The site on this target, a Cupin 2 conserved barrel domain-containing protein, posed a problem of mixed chemistry. Greasy side chains on two stretches of strand lay among acids, amides and open backbone groups, so a binder had to cover hydrocarbon without stranding the polar atoms next to it. The binder here was a nanobody.

Target sequence: MKRVYSNVDQGALLLTICHFSDITESRKDLSPESECLQAAAKKIPPGTKFRPHRHNEVVRNTRHTQEAWVVLQGRVLAKFYDLDDQIILEEELSAGSCAIVYRAGHGFEVLEDETVLYEFKSGPYFGSETDKEFID

Starting nanobody: QVQLVESGGGLVQPGGSLRLSCAASRSISSALRTGWYRQAPGKERESVASHTQSGSTYYADSVKGRFTISRDNAKNTVYLQMNSLKPEDTAVYYCTTSYVDVPGGSWGQGTQVTVSS

Residues are numbered sequentially along each chain, not by an antibody scheme. Every structure and every effect on binding described here was computed, and none was measured.

The site comprised the target's N-terminal segment, from Met1 to Gly11, and a second stretch from Asp82 to Glu91. At the start, the nanobody's CDR3 ran along the first, making backbone hydrogen bonds to target Arg3 and Ser6. CDR2 faced the second, and CDR1 reached both. Each mutant was built on the current lead and compared with it.

## Mutant 1: R33Y

With R33Y, predicted affinity held about level. Arg33, in CDR1, had formed salt bridges with target Asp82 and Asp84 and rested against Gln86. The tyrosine gave up the charge pairing and lay against target Asn7, Gln86 and Ile88. Nearby, binder Leu32 reached target Leu89 and framework Ser47 hydrogen-bonded to Gln86, while binder Thr52, Tyr58 and Ser98 each let go of an interaction. The new packing apparently made up for the salt bridges and no more, and the starting design remained the lead.

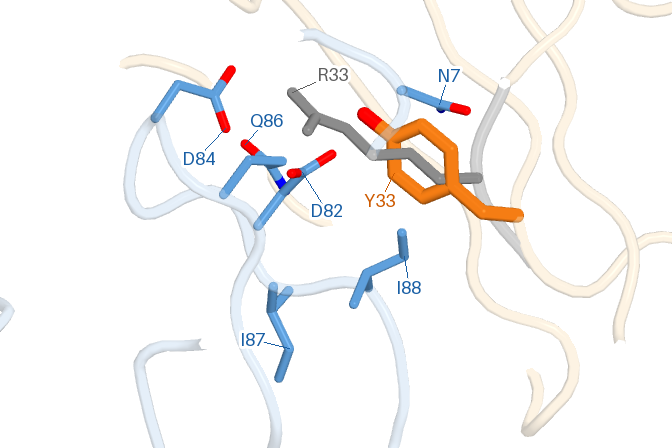
R33Y near target Asp82, Asp84, Gln86 and Ile88, with the old side chain gray, the new one orange and the target's residues blue. Only one of the repeated predictions is pictured each time, with dashes for its possible hydrogen bonds; the description keeps to bonds found in a majority of the models.

## Mutant 2: R33S

The modelled outcome of R33S was a loss in engagement of the target. Serine also surrendered the salt bridges, but touched only target Ile88 in return. Binder Thr52 gained a hydrogen bond to target Glu90, and Ser98 lost its backbone bond to Asn7. Taken with the tyrosine, this suggested that position 33 could do without charge if it kept enough bulk. The serine was dropped.

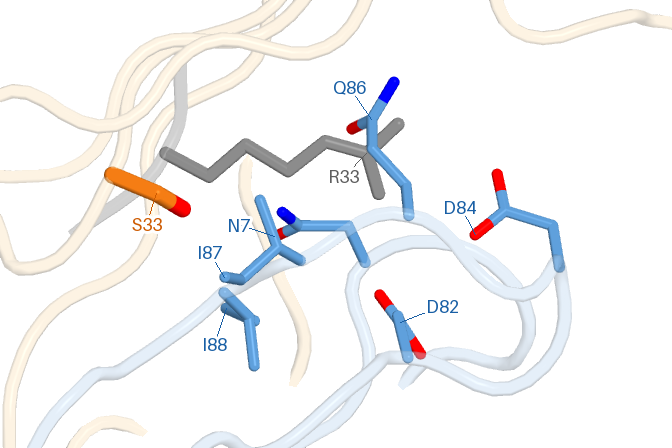
R33S with target Asp82, Asp84, Gln86 and Ile88.

## Mutant 3: R33Y and S98L

The pairing of R33Y with S98L was predicted to enhance affinity. Ser98, in CDR3, had hydrogen-bonded to target Asn7. Leucine replaced that bonding with packing against both Asn7 and Ile88, spanning the two halves of the site. Tyr33, in place of the salt-bridging arginine, settled against target Gln86, Ile87 and Ile88, and binder Ser47 and Thr52 gained hydrogen bonds to Gln86 and Glu90, respectively.

Because R33Y alone had been neutral, the leucine made the difference, at least alongside tyrosine. Burying more of target Ile88 was the likely reason. Both substitutions were carried forward in a new lead.

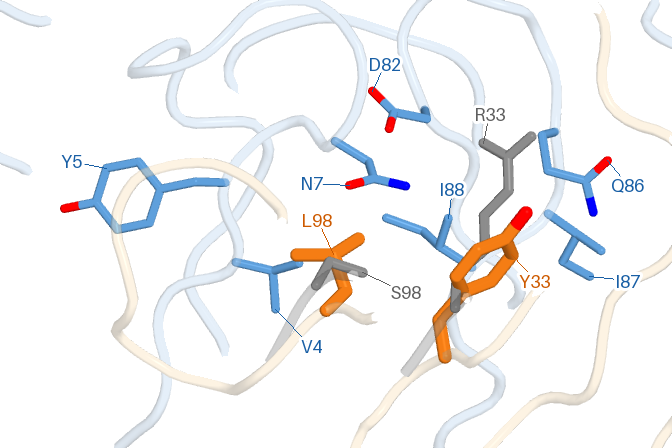
R33Y and S98L with target Asn7, Gln86, Ile87 and Ile88.

## Mutant 4: L32R and D101N

The variant carrying L32R and D101N seemed, by prediction, to have far lower affinity than the current lead. It could not be placed reliably on the target, so there were no new contacts to read. In the lead, CDR1's Leu32 lay against target Val4 and Leu89, a poor setting for a charge. CDR3's Asp101 bonded to the backbone of target Arg3, where an amide might accept hydrogen bonds less well than a carboxylate. Either change could have been responsible, and neither was kept.

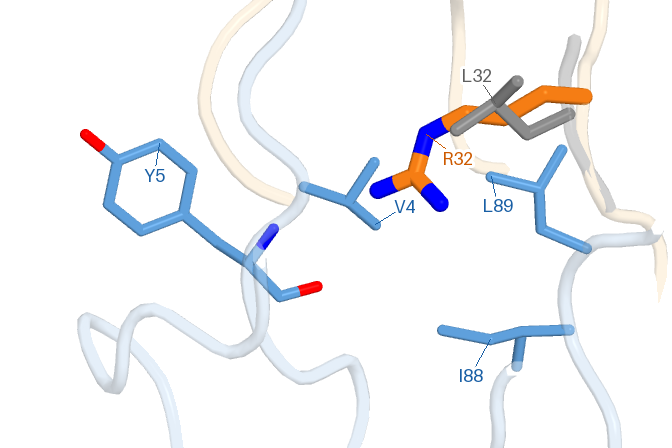
L32R, laid onto the earlier design's pose, with target Val4, Tyr5, Ile88 and Leu89.

## Mutant 5: T52S

T52S left the binder likely much looser than the current lead in the model. Thr52, in CDR2, had both hydrogen-bonded to target Glu90 and leaned on it. Serine kept the hydroxyl yet made no lasting contact. Binder Ser56 also lost its bond to Glu90, and Tyr58 slid from target Ile87 to Gln86. I inferred that threonine's branching methyl helped seat this part of CDR2, and that a hydroxyl alone was insufficient. The lead kept its threonine.

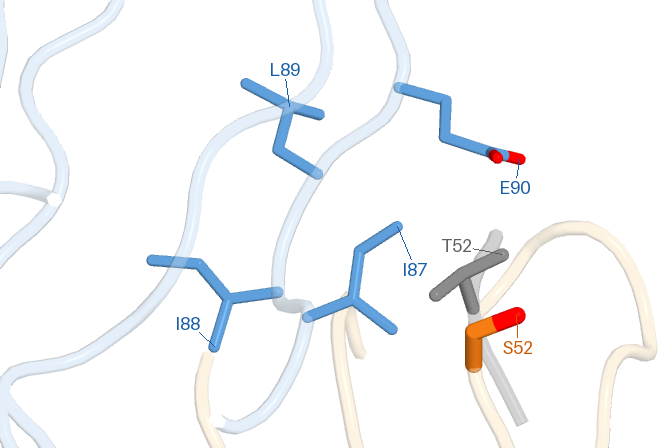
T52S with target Ile87, Ile88, Leu89 and Glu90.

## Mutant 6: G104I and S106D

As a result of G104I and S106D, computed affinity fell sharply, and no trustworthy complex emerged. Both positions are in CDR3. Gly104 had only grazed target Tyr5, Ser6, Gln10 and Gly11, and Ser106 had brushed Asn7. Such light contact need not mean spare room, since a glycine may be what lets a loop lie close. The branched side chain or the added charge may have disturbed that fit, and both were discarded.

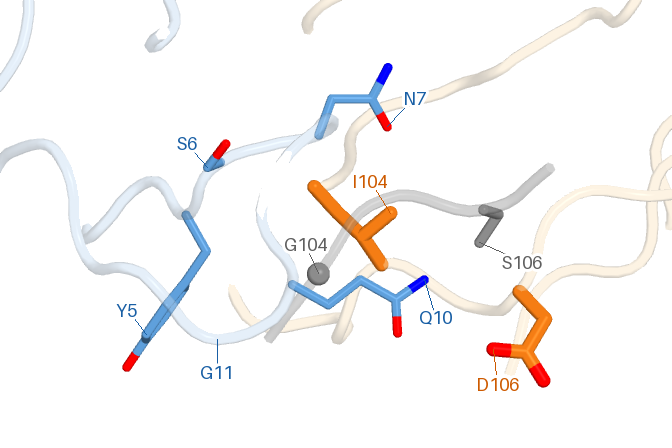
G104I and S106D, laid onto the earlier design's pose, with target Tyr5, Ser6, Asn7, Gln10 and Gly11.

## Mutant 7: S50P and S54T

For S50P with S54T, the predicted outcome was a large loss of engagement. In the lead, these CDR2 serines hydrogen-bonded to target Gln86 and Glu90, respectively, but the mutant's binding geometry was too uncertain to interpret. Proline removes both a hydroxyl and a backbone NH, which made it the more obvious suspect, although the threonine was never tested separately. The lead was unchanged.

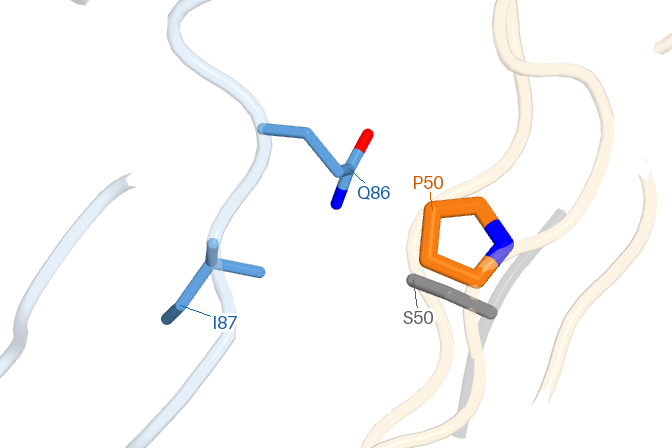
S50P with target Gln86 and Ile87.

## Mutant 8: P103T

P103T fell into the affinity-reducing class of predictions. Pro103, in CDR3, had made only glancing contact with target Tyr5. Threonine met that ring more fully and added a backbone hydrogen bond with target Gly11, so the contacts did not explain the loss. Perhaps proline's rigidity held the loop in a useful shape. The proline stayed.

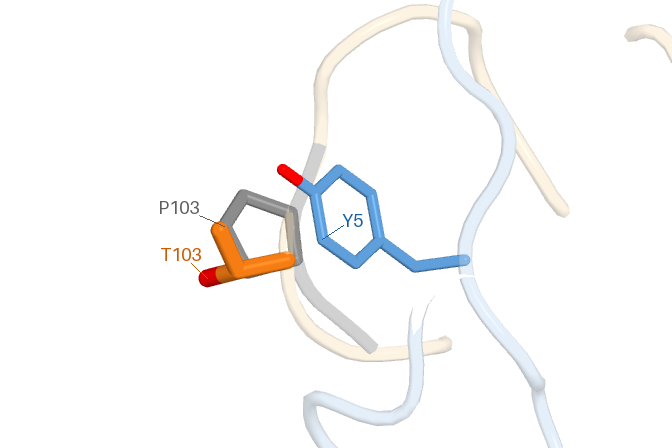
P103T with target Tyr5.

## Mutant 9: V100L and S106R

With V100L and S106R, the nanobody's modelled affinity appeared far lower than the current lead's, and it found no dependable docking position. In CDR3, Val100 had rested against target Lys2, and Ser106 had sat at the edge of Asn7. Leucine was a modest change, whereas arginine brought length and charge. Both mutants that put a charge at position 106 fared badly, but each carried another substitution, so this remained a suspicion. Neither change was retained.

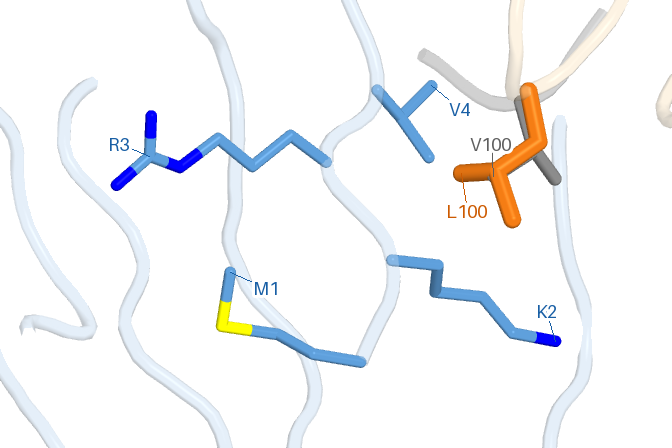
V100L, laid onto the earlier design's pose, with target Met1, Lys2, Arg3 and Val4.

## Mutant 10: S56P and Y58K

S56P with Y58K gave a binder expected to be looser than the current lead. Ser56 and Tyr58, in CDR2, had each hydrogen-bonded to target Glu90, and the ring also covered Ile87. Proline merely touched Glu90, while lysine contacted Ile87 without forming a salt bridge to the glutamate. Binder Thr52 lost its bond to Glu90 too, as did Ser47 to Gln86. Stripping so much polar support from the carboxylate probably hurt, though the blame could not be divided. The pair was set aside.

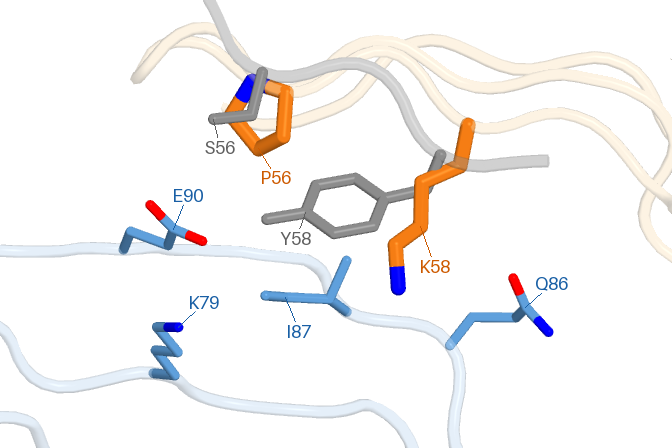
Y58K and S56P with target Lys79, Gln86, Ile87 and Glu90.

## Mutant 11: S50L

S50L caused predicted affinity to decrease. The serine's hydrogen bond to target Gln86 became a simple nonpolar contact. Binder Tyr33 and Gly105 gained bonds to target Asn7, but Tyr37 lost its packing with Asp84, and Thr52 its packing with Glu90. A bulky hydrocarbon beside the glutamine's amide may have nudged the interface out of register. Ser50 was retained.

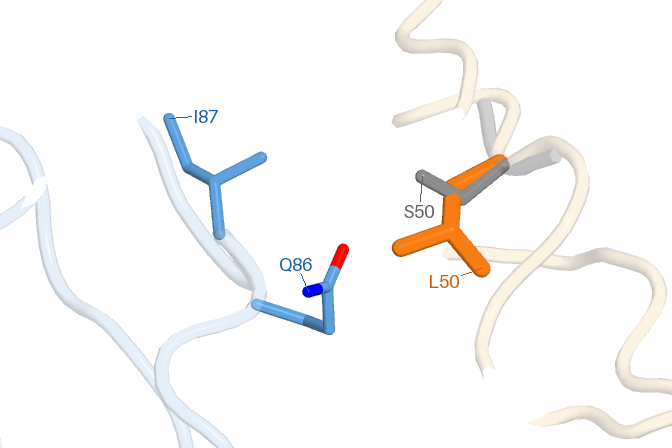
S50L with target Gln86 and Ile87.

## Mutant 12: T96R and G105V

The computed effect of T96R and G105V on engagement was a severe loss, with no credible bound arrangement. Thr96, at the base of CDR3, had hydrogen-bonded to target Asn7, and Gly105 had skimmed Ser6, Asn7 and Gln10. Both replacements added bulk around the same asparagine, so crowding by either was plausible. Neither went forward.

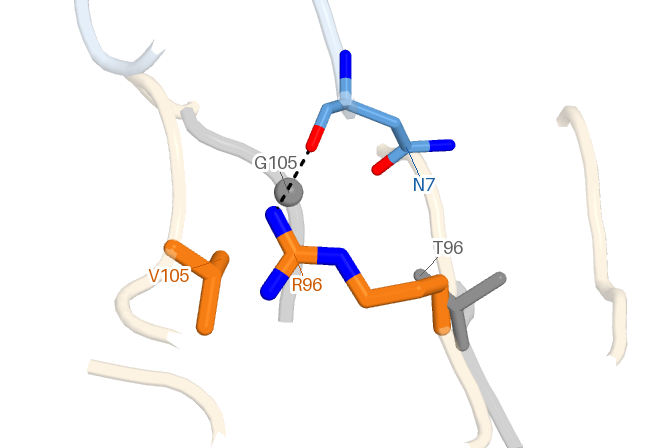
T96R and G105V with target Asn7.

## Mutant 13: T52I and V100F

The combination of T52I and V100F was classed as affinity-enhancing in the model. Isoleucine gave up threonine's hydrogen bond to target Glu90 but lay along Ile88, Leu89 and Glu90. Phenylalanine kept valine's contact with target Lys2 and extended to Val4 and Leu89, bridging the two strands. Binder Leu32 also reached Ile88.

Both substitutions covered more hydrophobic surface, and neither could be credited alone. The result did fit the earlier serine in suggesting that branched bulk mattered more than a hydroxyl at position 52. This mutant became the lead.

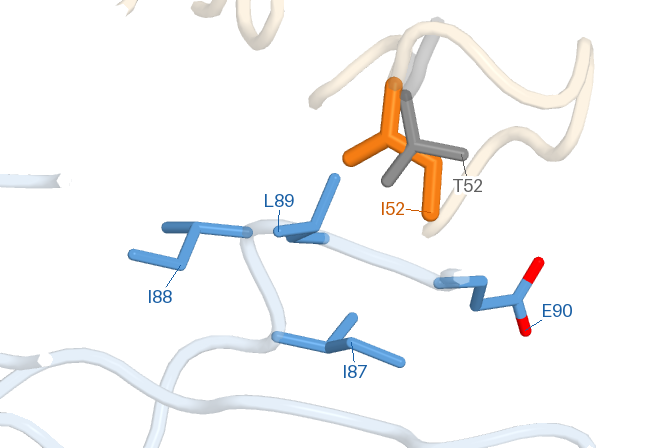
T52I with target Ile87, Ile88, Leu89 and Glu90.

## Mutant 14: Y33R and L98T

The Y33R and L98T variant seemed to have about the same predicted affinity as the current lead. Tyr33 had lain against target Gln86 and Ile88. Arginine kept the Ile88 contact and hydrogen-bonded to the backbone of Ile87, without recovering its original salt bridges. Threonine exchanged leucine's packing on target Asn7 and Ile88 for a hydrogen bond to Asn7. In this background, then, a more polar pair appeared to serve equally well. The lead kept Tyr33 and Leu98.

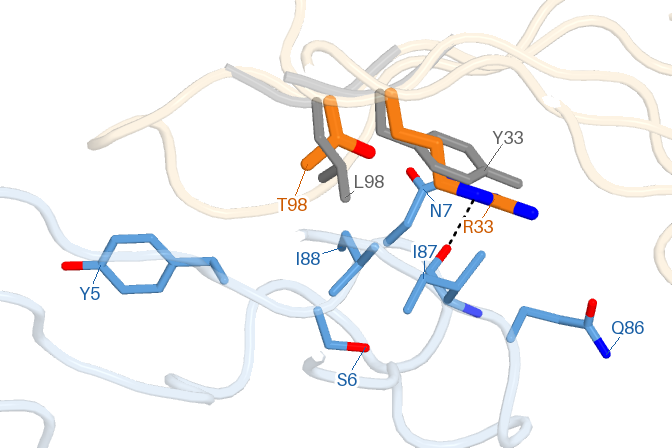
Y33R and L98T with target Asn7, Gln86, Ile87 and Ile88.

## Mutant 15: L32I

L32I made the binder likely tighter than the current lead, according to the prediction. Leu32 had touched target Val4 and Ile88, whereas isoleucine touched only Val4, and binder Ser56 lost its hydrogen bond to target Glu90. These contacts did not account for the gain. Branching nearer the backbone may have steadied CDR1 or improved the fit to Val4. The substitution was kept.

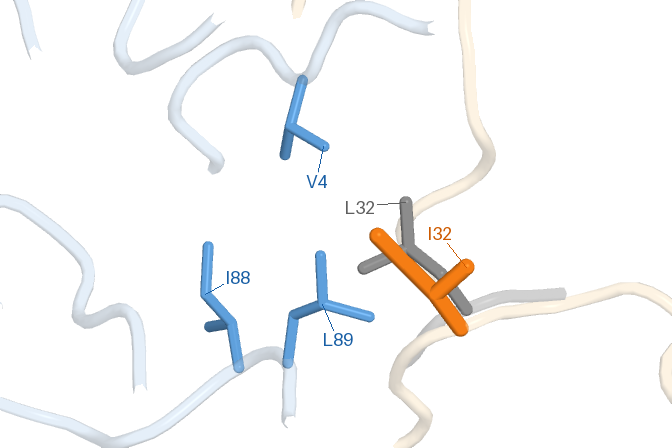
L32I with target Val4, Ile88 and Leu89.

## What the target wants from a binder

The best design overall carried L32I, R33Y, T52I, S98L and V100F. It was predicted to bind far better than the start, through a confidently modelled interface.

Final nanobody: QVQLVESGGGLVQPGGSLRLSCAASRSISSAIYTGWYRQAPGKERESVASHIQSGSTYYADSVKGRFTISRDNAKNTVYLQMNSLKPEDTAVYYCTTLYFDVPGGSWGQGTQVTVSS

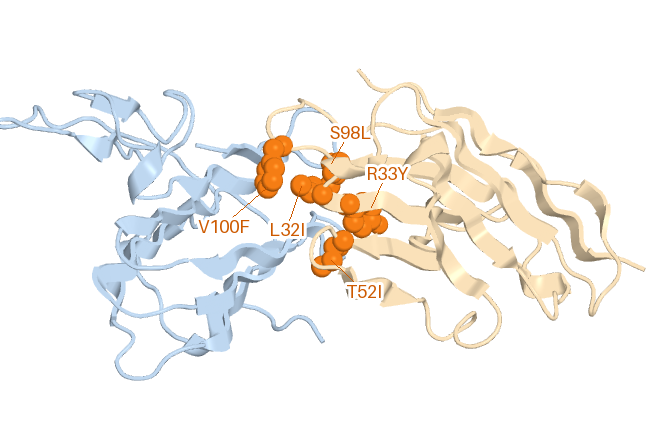
The whole final complex, with the target pale blue, the binder pale orange and the side chains that differ from the start as orange spheres.

The predictions favored nonpolar cover over target Val4, Ile87, Ile88 and Leu89, supplied by isoleucine at binder positions 32 and 52, leucine at 98 and phenylalanine at 100, the last tested only together with Ile52. Position 33 needed a large side chain, tyrosine or arginine, and threonine at 98 was acceptable alongside the arginine.

Around that core, the favored design kept polar partners: binder Tyr37 for target Asp84, Ser47 for Gln86, Ser54 for Glu90, and Thr96 and Trp107 for Asn7. Binder Asp101 and Gly105 held CDR3 to the target's N-terminal backbone, with Pro103 between them.

The predictions argued against serine at binder position 33 or 52, leucine at 50 and threonine at 103. Less certainly, since these changes came in pairs, they disfavored charge at 32 or 106, bulk at 96, 104 or 105, proline in CDR2 and the loss of Tyr58.